# Shaping a helical minibinder against a DUF2023 protein

An aspartate stands out on one helix of our target, a DUF2023 domain-containing protein from Aminomonas paucivorans. Its negative charge sits beside a patch of leucines and a glycine, so a binder here meets charged and oily surfaces side by side.

Target sequence: MQVFLHHVYEYLKGVRQLILHTTLTEHLCEMEARLRKEEIAYVAYPLGCSRVNLFFGNPLCVEVVRRIAKPNLTEWTEEEDFILGILLGYDKLQQCRRFLDFRERSRERLVG

Starting binder sequence: MSLEERLRQALENFEGAVEEAEQLLVRYGMSEEMFRLQLEDAFDDYVQSVRRILREHAAEQAAQ

A model of the two together, with the target as the first chain:
Amino acid sequence: MQVFLHHVYEYLKGVRQLILHTTLTEHLCEMEARLRKEEIAYVAYPLGCSRVNLFFGNPLCVEVVRRIAKPNLTEWTEEEDFILGILLGYDKLQQCRRFLDFRERSRERLVG
Amino acid sequence: MSLEERLRQALENFEGAVEEAEQLLVRYGMSEEMFRLQLEDAFDDYVQSVRRILREHAAEQAAQ
Repeated sequence: MQVFLHHVYEYLKGVRQLILHTTLTEHLCEMEARLRKEEIAYVAYPLGCSRVNLFFGNPLCVEVVRRIAKPNLTEWTEEEDFILGILLGYDKLQQCRRFLDFRERSRERLVG
Repeated sequence: MSLEERLRQALENFEGAVEEAEQLLVRYGMSEEMFRLQLEDAFDDYVQSVRRILREHAAEQAAQ
């Protein structure tokens, strides 16, 4: 709960526009109640039987996550993962570098 | 679910939380300070889960 509350304050202060918080399923109801109280958009996806990925923040960012609609991040394409990395906002240049490296490897496979 | 299975699940949940925090740090660029806070939070959750599991087991044995 302490880390979750820290993320909520980061969003409310405008530091981040989208947060991904992985938590135990048993904590989800309390976290959802808090997000609803603060009127923060969210979506939650199960990770197996006991954990959940909780995305929350700006309604536009959360809608992008909903449109991808894949519970496990391992199923996201490199393009989708790049979008997530930019939205999370910790280090945009790192995300750009990773994406360009991916595109160069993909071009090499196609060209030979 | 047996006592051993409940304890195993608690450990697996902790290991998963560590993996997710590491991914945020390494892949998405989360700060080292936030990474440490997430590990501490995950460990606290693990300890509380184990304590709860042991209390529930003891209560189940006392009721038999």

The binder has 64 residues, with two helices joined by a loop. Helix 1 reaches that aspartate, the target's D81, and also lies against the target's strands, while helix 2 covers the start of the target chain. Every structure here, and every gain, loss or tie in binding, is a computational estimate rather than a measurement.

Each mutant makes one change to the current lead, which is initially the starting design. A change is carried forward only if it improves on that lead.

## The acidic patch and the target's N-terminus

The first mutant is R27->L, near the end of binder helix 1. R27 forms salt bridges with the target's E78 and D81, rests against R98 despite their like charges, and has backbone-mediated hydrogen bonds with Q94, Q95 and R98. With R27->L, the binder is predicted to hold the target far less firmly. The model cannot place it reliably, probably because leucine offers these polar neighbors neither a charge nor side-chain hydrogen bonds.

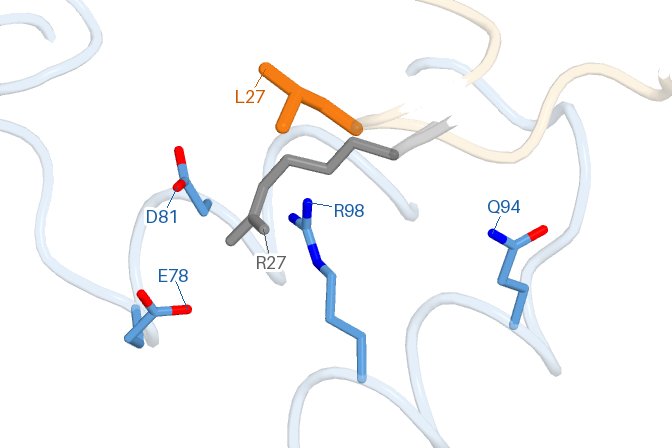
The binder's R27->L beside target E78, D81, Q94 and R98, with the old side chain gray, the new one orange and target residues blue. The close-ups each come from a single predicted structure, whose polar contacts are dashed; the description keeps to bonds found in a majority of the models.

D41->R reverses a charge on binder helix 2, where the aspartate leans on the target's V3. Predicted affinity falls far below the current lead's, and no dependable binding position emerges. A long, positive side chain may be hard to accommodate so near the target's N-terminus.

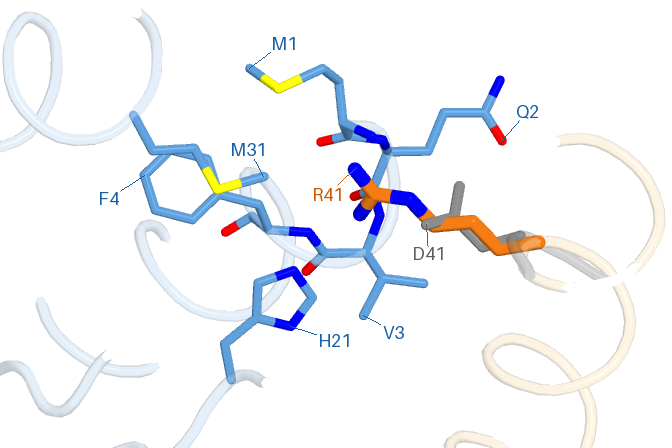
D41->R, laid onto the earlier design's pose, with target M1, Q2, V3, F4, H21 and M31.

R27->Y puts an aromatic ring in place of the arginine that pairs with the target's E78 and D81. The computed verdict on binding is unfavorable. Tyrosine touches and hydrogen-bonds to target D81 and R98, and the backbone-mediated bonds survive. But the salt bridges are gone, and the binder's neighboring Y28 stops packing against D81. Neutral hydrogen bonds seem to be only a partial substitute for the charge.

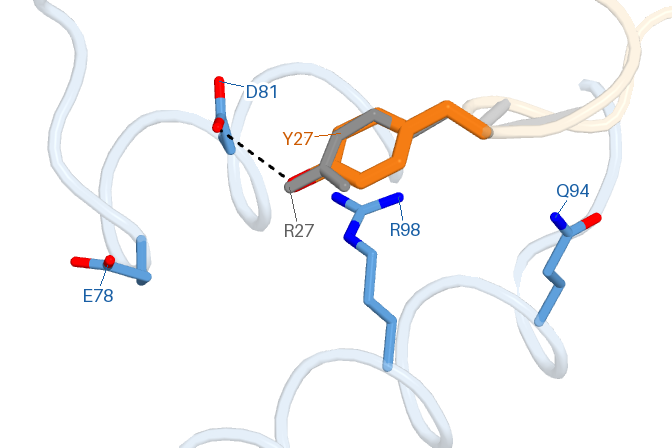
R27->Y with target E78, D81, Q94 and R98.

D41->N keeps the shape of the side chain resting on target V3 but removes its charge. The binder's modelled grip loosens. Asparagine touches target Q2 and V3, and the binder settles differently: its E19 pairs with target R51 and its E20 hydrogen-bonds to H7 and H21, while the binder's N13, E20 and R27 lose contacts with S50, T22 and Q94, respectively. Since arginine also fares poorly, the negative charge may matter, though the contact with V3 does not explain why.

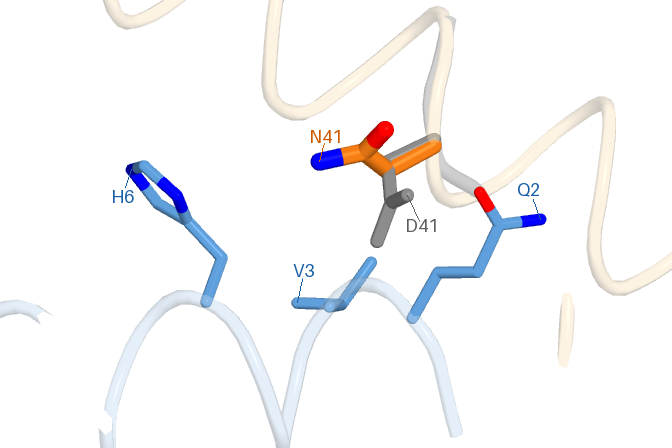
D41->N, with the old binder laid onto the new pose, beside target Q2, V3 and H6.

## The far end of helix 2

R52->K exchanges one positive side chain for another at a binder position that forms a salt bridge with the target's E26. The expected effect on binding is to leave it about as it is. Lysine finds no lasting partner on the target, which suggests that the bridge contributes little, as is common for ion pairs exposed to water. The current lead keeps R52.

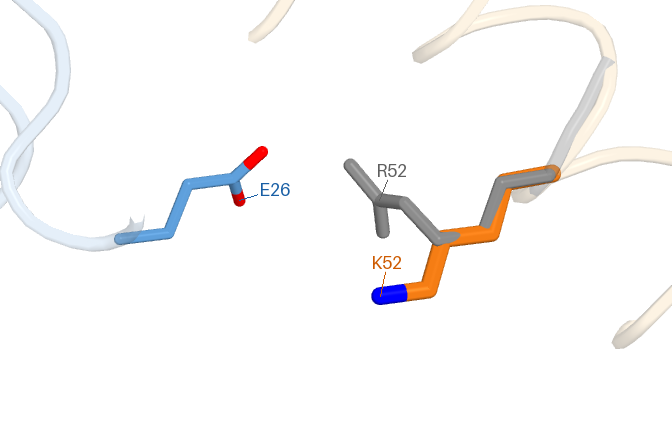
R52->K with target E26.

## The leucine patch and its surroundings

Y28->F removes a hydroxyl from the end of binder helix 1. The tyrosine lies across the target's D81, L84, G85 and L88, hydrogen-bonds to D81 and has a backbone-mediated bond with Q95. Against the current lead, this mutant is predicted to be weaker. Phenylalanine covers the same patch but makes neither hydrogen bond. The binder's R27 also loses its links to target E78 and Q94, although G29 gains a backbone bond to Q94. The hydroxyl probably helps hold this whole corner in register.

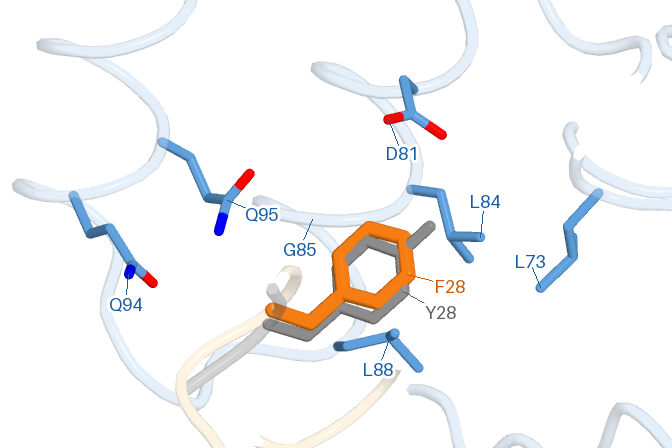
Y28->F with target L73, D81, L84, G85, L88, Q94 and Q95.

One helical turn earlier, the binder's L24 only grazes the target's L20 and L88. With L24->I, the modelled hold on the target is much less firm, and the binder's placement becomes uncertain. Isoleucine is just as oily as leucine, but it branches right next to the backbone, which may fit this space badly and is less favorable in a helix.

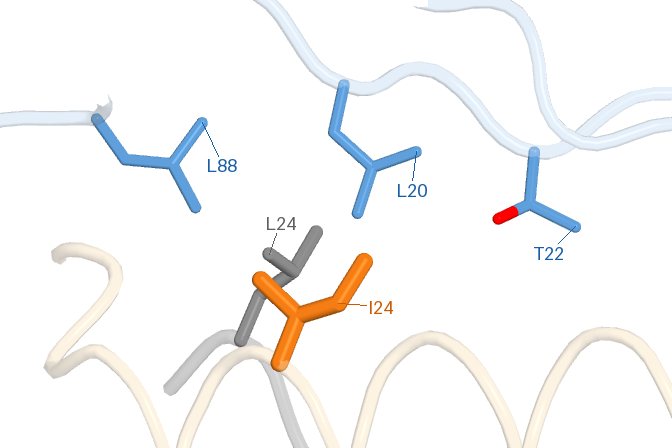
The binder's L24->I with target L20, T22 and L88.

Y28->R offers a positive charge where the binder's tyrosine bonds to target D81 and covers L84, G85 and L88. Computed affinity is greatly diminished, with no trustworthy arrangement of the complex. Arginine could in principle pair with D81, but the surrounding patch is largely nonpolar and seems to need a ring. Even phenylalanine costs less.

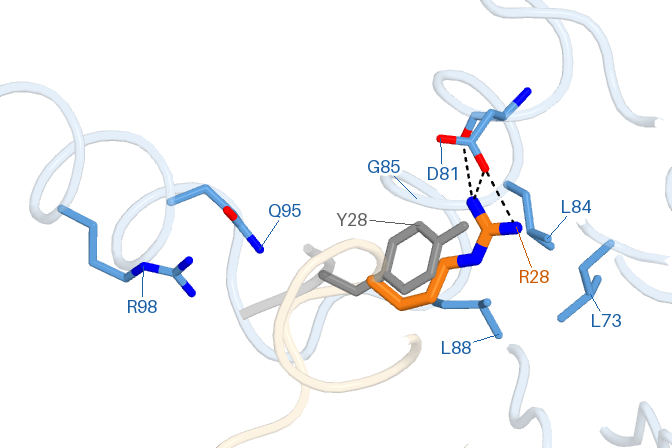
Y28->R with target L73, D81, L84, G85, L88, Q95 and R98.

L24->F enlarges the binder residue that brushes target L20 and L88. The predicted verdict is strongly unfavorable, and the model finds no convincing way to dock the mutant. A light contact need not mean there is room for a rigid ring. Together with isoleucine, this suggests that shape matters here more than oiliness alone.

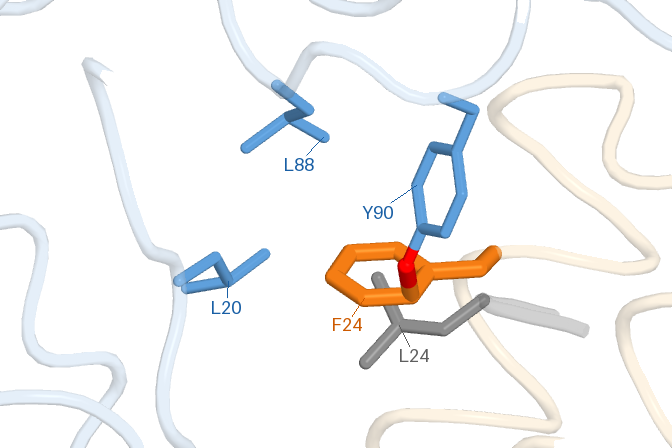
The binder's L24->F with target L20, L88 and Y90.

## Helix 2 and the connecting loop

L37->I alters a residue of binder helix 2 that makes only glancing contact with the target's V3. The binder's predicted grip slackens, and its position on the target is left in doubt. So faint a contact hardly explains the loss. Leucine may instead help support the binder's own helices.

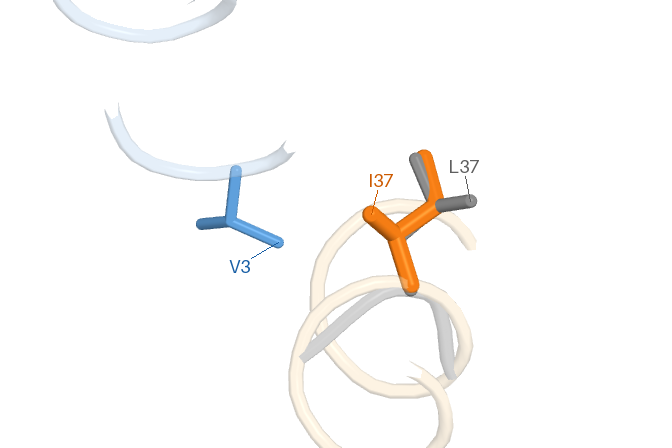
L37->I, laid onto the earlier design's pose, with target V3.

M30->I changes the binder's loop, where methionine nestles against the target's Y90. In the model, this weakens binding sharply and leaves no reliable docked structure. Methionine can bend to follow an aromatic ring, whereas the shorter, branched isoleucine may fail to reach it or may distort the loop.

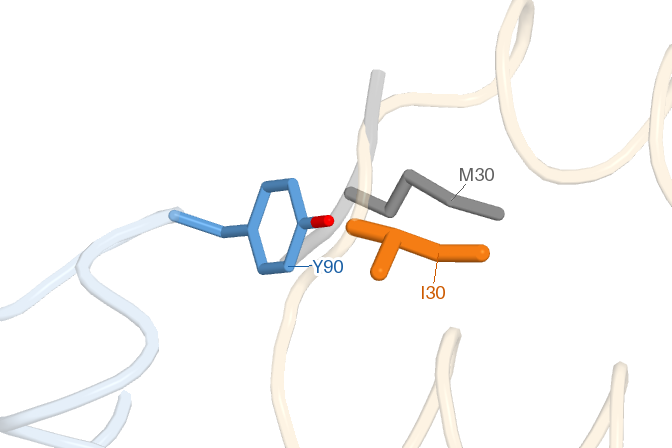
M30->I with target Y90.

M30->D replaces that same contact with target Y90 with a short, charged side chain. Next to the current lead, the mutant is expected to be much weaker. Again the binder cannot be placed with confidence. Aspartate probably lacks both the reach and the nonpolar surface to cover the ring, and shielding its charge from water would be costly.

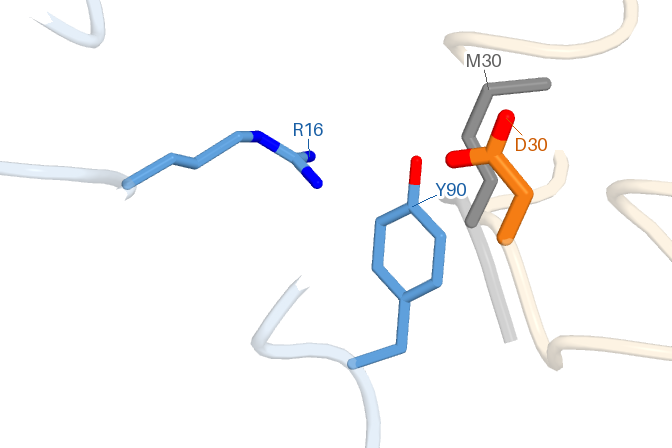
M30->D with target R16 and Y90.

## Polar side chains near D81 and V3

R27->N shortens and neutralizes the binder's salt-bridge partner for target E78 and D81. With asparagine, the binder is predicted to hold on less firmly. N27 still touches target R98 and keeps the backbone-mediated bond with Q95, and the binder's G29 picks up one with Q94, but the acidic pair goes unanswered. As with tyrosine, a neutral polar group appears to preserve only part of arginine's role.

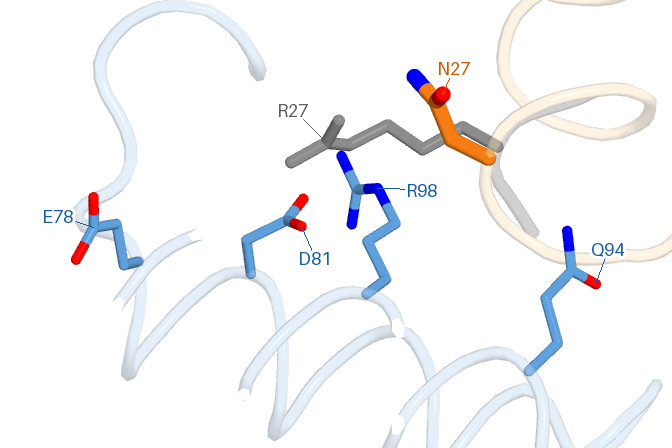
R27->N with target E78, D81, Q94 and R98.

R27->E reverses the binder's charge opposite target E78, D81 and R98. Modelled affinity drops steeply, and no credible binding position remains. Glutamate might look like a good partner for R98, but repulsion from E78 and D81 likely outweighs any attraction. Reading only one neighbor's charge can mislead.

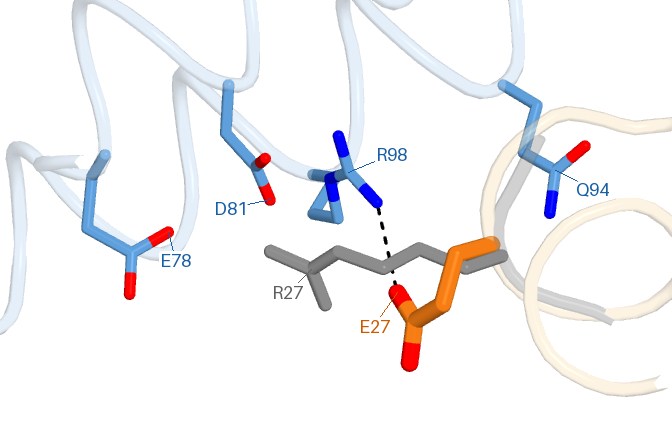
R27->E with target E78, D81, Q94 and R98.

L37->E introduces a charge where the binder's leucine skims target V3. The computed verdict is unfavorable. Glutamate makes no persistent contact with the target, and the binder repositions. Its G29, M34 and D45 gain contacts with target Q94, Y90 and M1, respectively, while N13 loses its hydrogen bond to S50, and V26 and R27 lose theirs to Q94. As with isoleucine, the cost may come from disturbing how helix 2 sits.

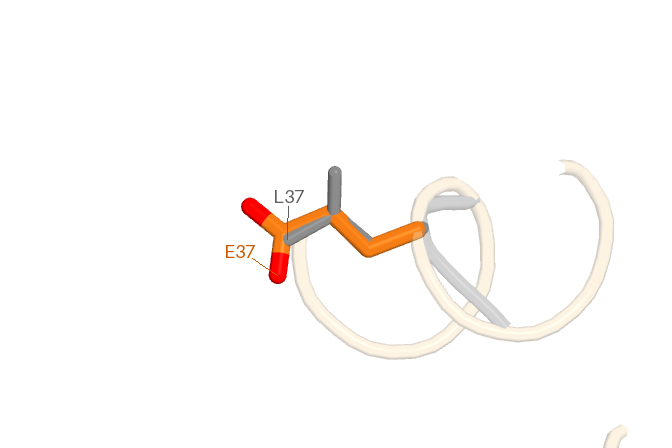
L37->E, with the old binder laid onto the new pose and no target residue close enough to draw.

## The middle of helix 1

L24->M puts an unbranched side chain at the binder position that lightly touches target L20 and L88. The predicted grip tightens. Methionine reaches the target's Y90, and elsewhere the binder's D41 gains a hydrogen bond to the backbone of V3. A slender, flexible chain can apparently thread through a space that suits neither isoleucine nor phenylalanine. This mutant becomes the current lead.

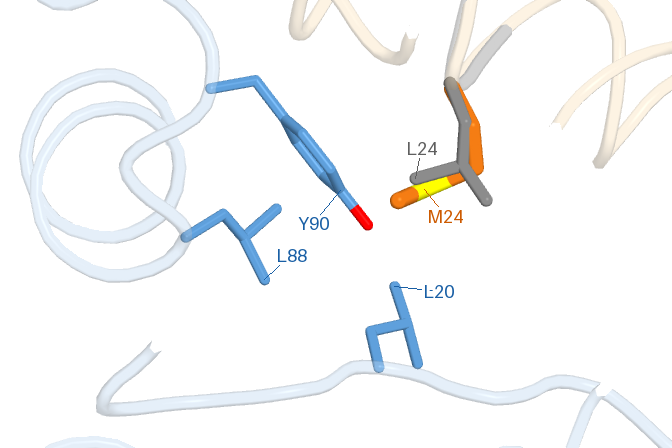
The binder's L24->M with target L20, L88 and Y90.

E20->R is made on top of M24. In this lead, the binder's glutamate rests against target T22 and forms a salt bridge with R51. The change is predicted to strengthen binding. Arginine gives up that bridge but hydrogen-bonds to target T22 and N53 and lies against T22 and L73, while the binder's D41 loses its bond to the V3 backbone. The long stem and hydrogen-bonding tip likely suit this surface well enough to repay the lost ion pair. R20 is carried forward.

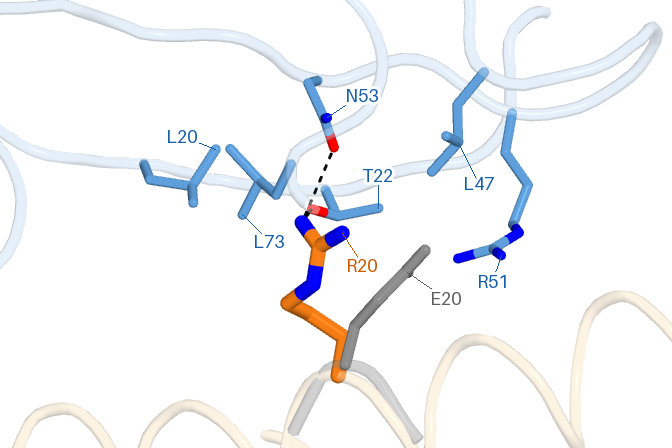
The binder's E20->R with target L20, T22, L47, R51, N53 and L73.

## What this target wants

The best design combines L24->M and E20->R. It is predicted to bind far better than the starting design, and the model is confident in its interface.

Final binder sequence: MSLEERLRQALENFEGAVERAEQMLVRYGMSEEMFRLQLEDAFDDYVQSVRRILREHAAEQAAQ

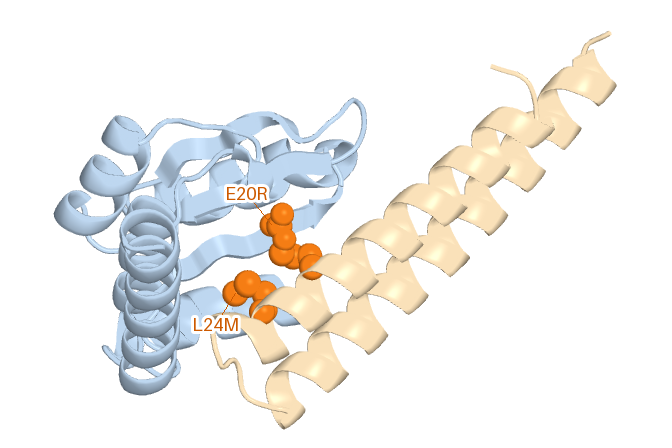
The whole final complex, with the target pale blue, the binder pale orange and side chains that differ from the start as orange spheres.

Around the target's D81, the predictions favor binder R27 to pair with E78 and D81, and binder Y28 to cover the leucine patch while donating a hydrogen bond. At the target's Y90, they favor flexible methionines at binder positions 24 and 30. On the target's strands, they favor arginine at binder position 20, reaching T22, N53 and L73.

On helix 2, the predictions favor keeping L37 and D41 near target V3, while position 52 accepts either arginine or lysine. Other modelled contacts go untested, including the binder's Q9 and N13 with target S50, its M34 with H6 and H7, and its D45 with H27.

The predictions argue against removing or reversing the charge at binder positions 27 and 41, dropping the hydroxyl or ring at 28, and putting an acid at 30 or 37. They also disfavor isoleucine at 24, 30 and 37 and phenylalanine at 24, so even a swap between oily side chains has to respect the shape of the site.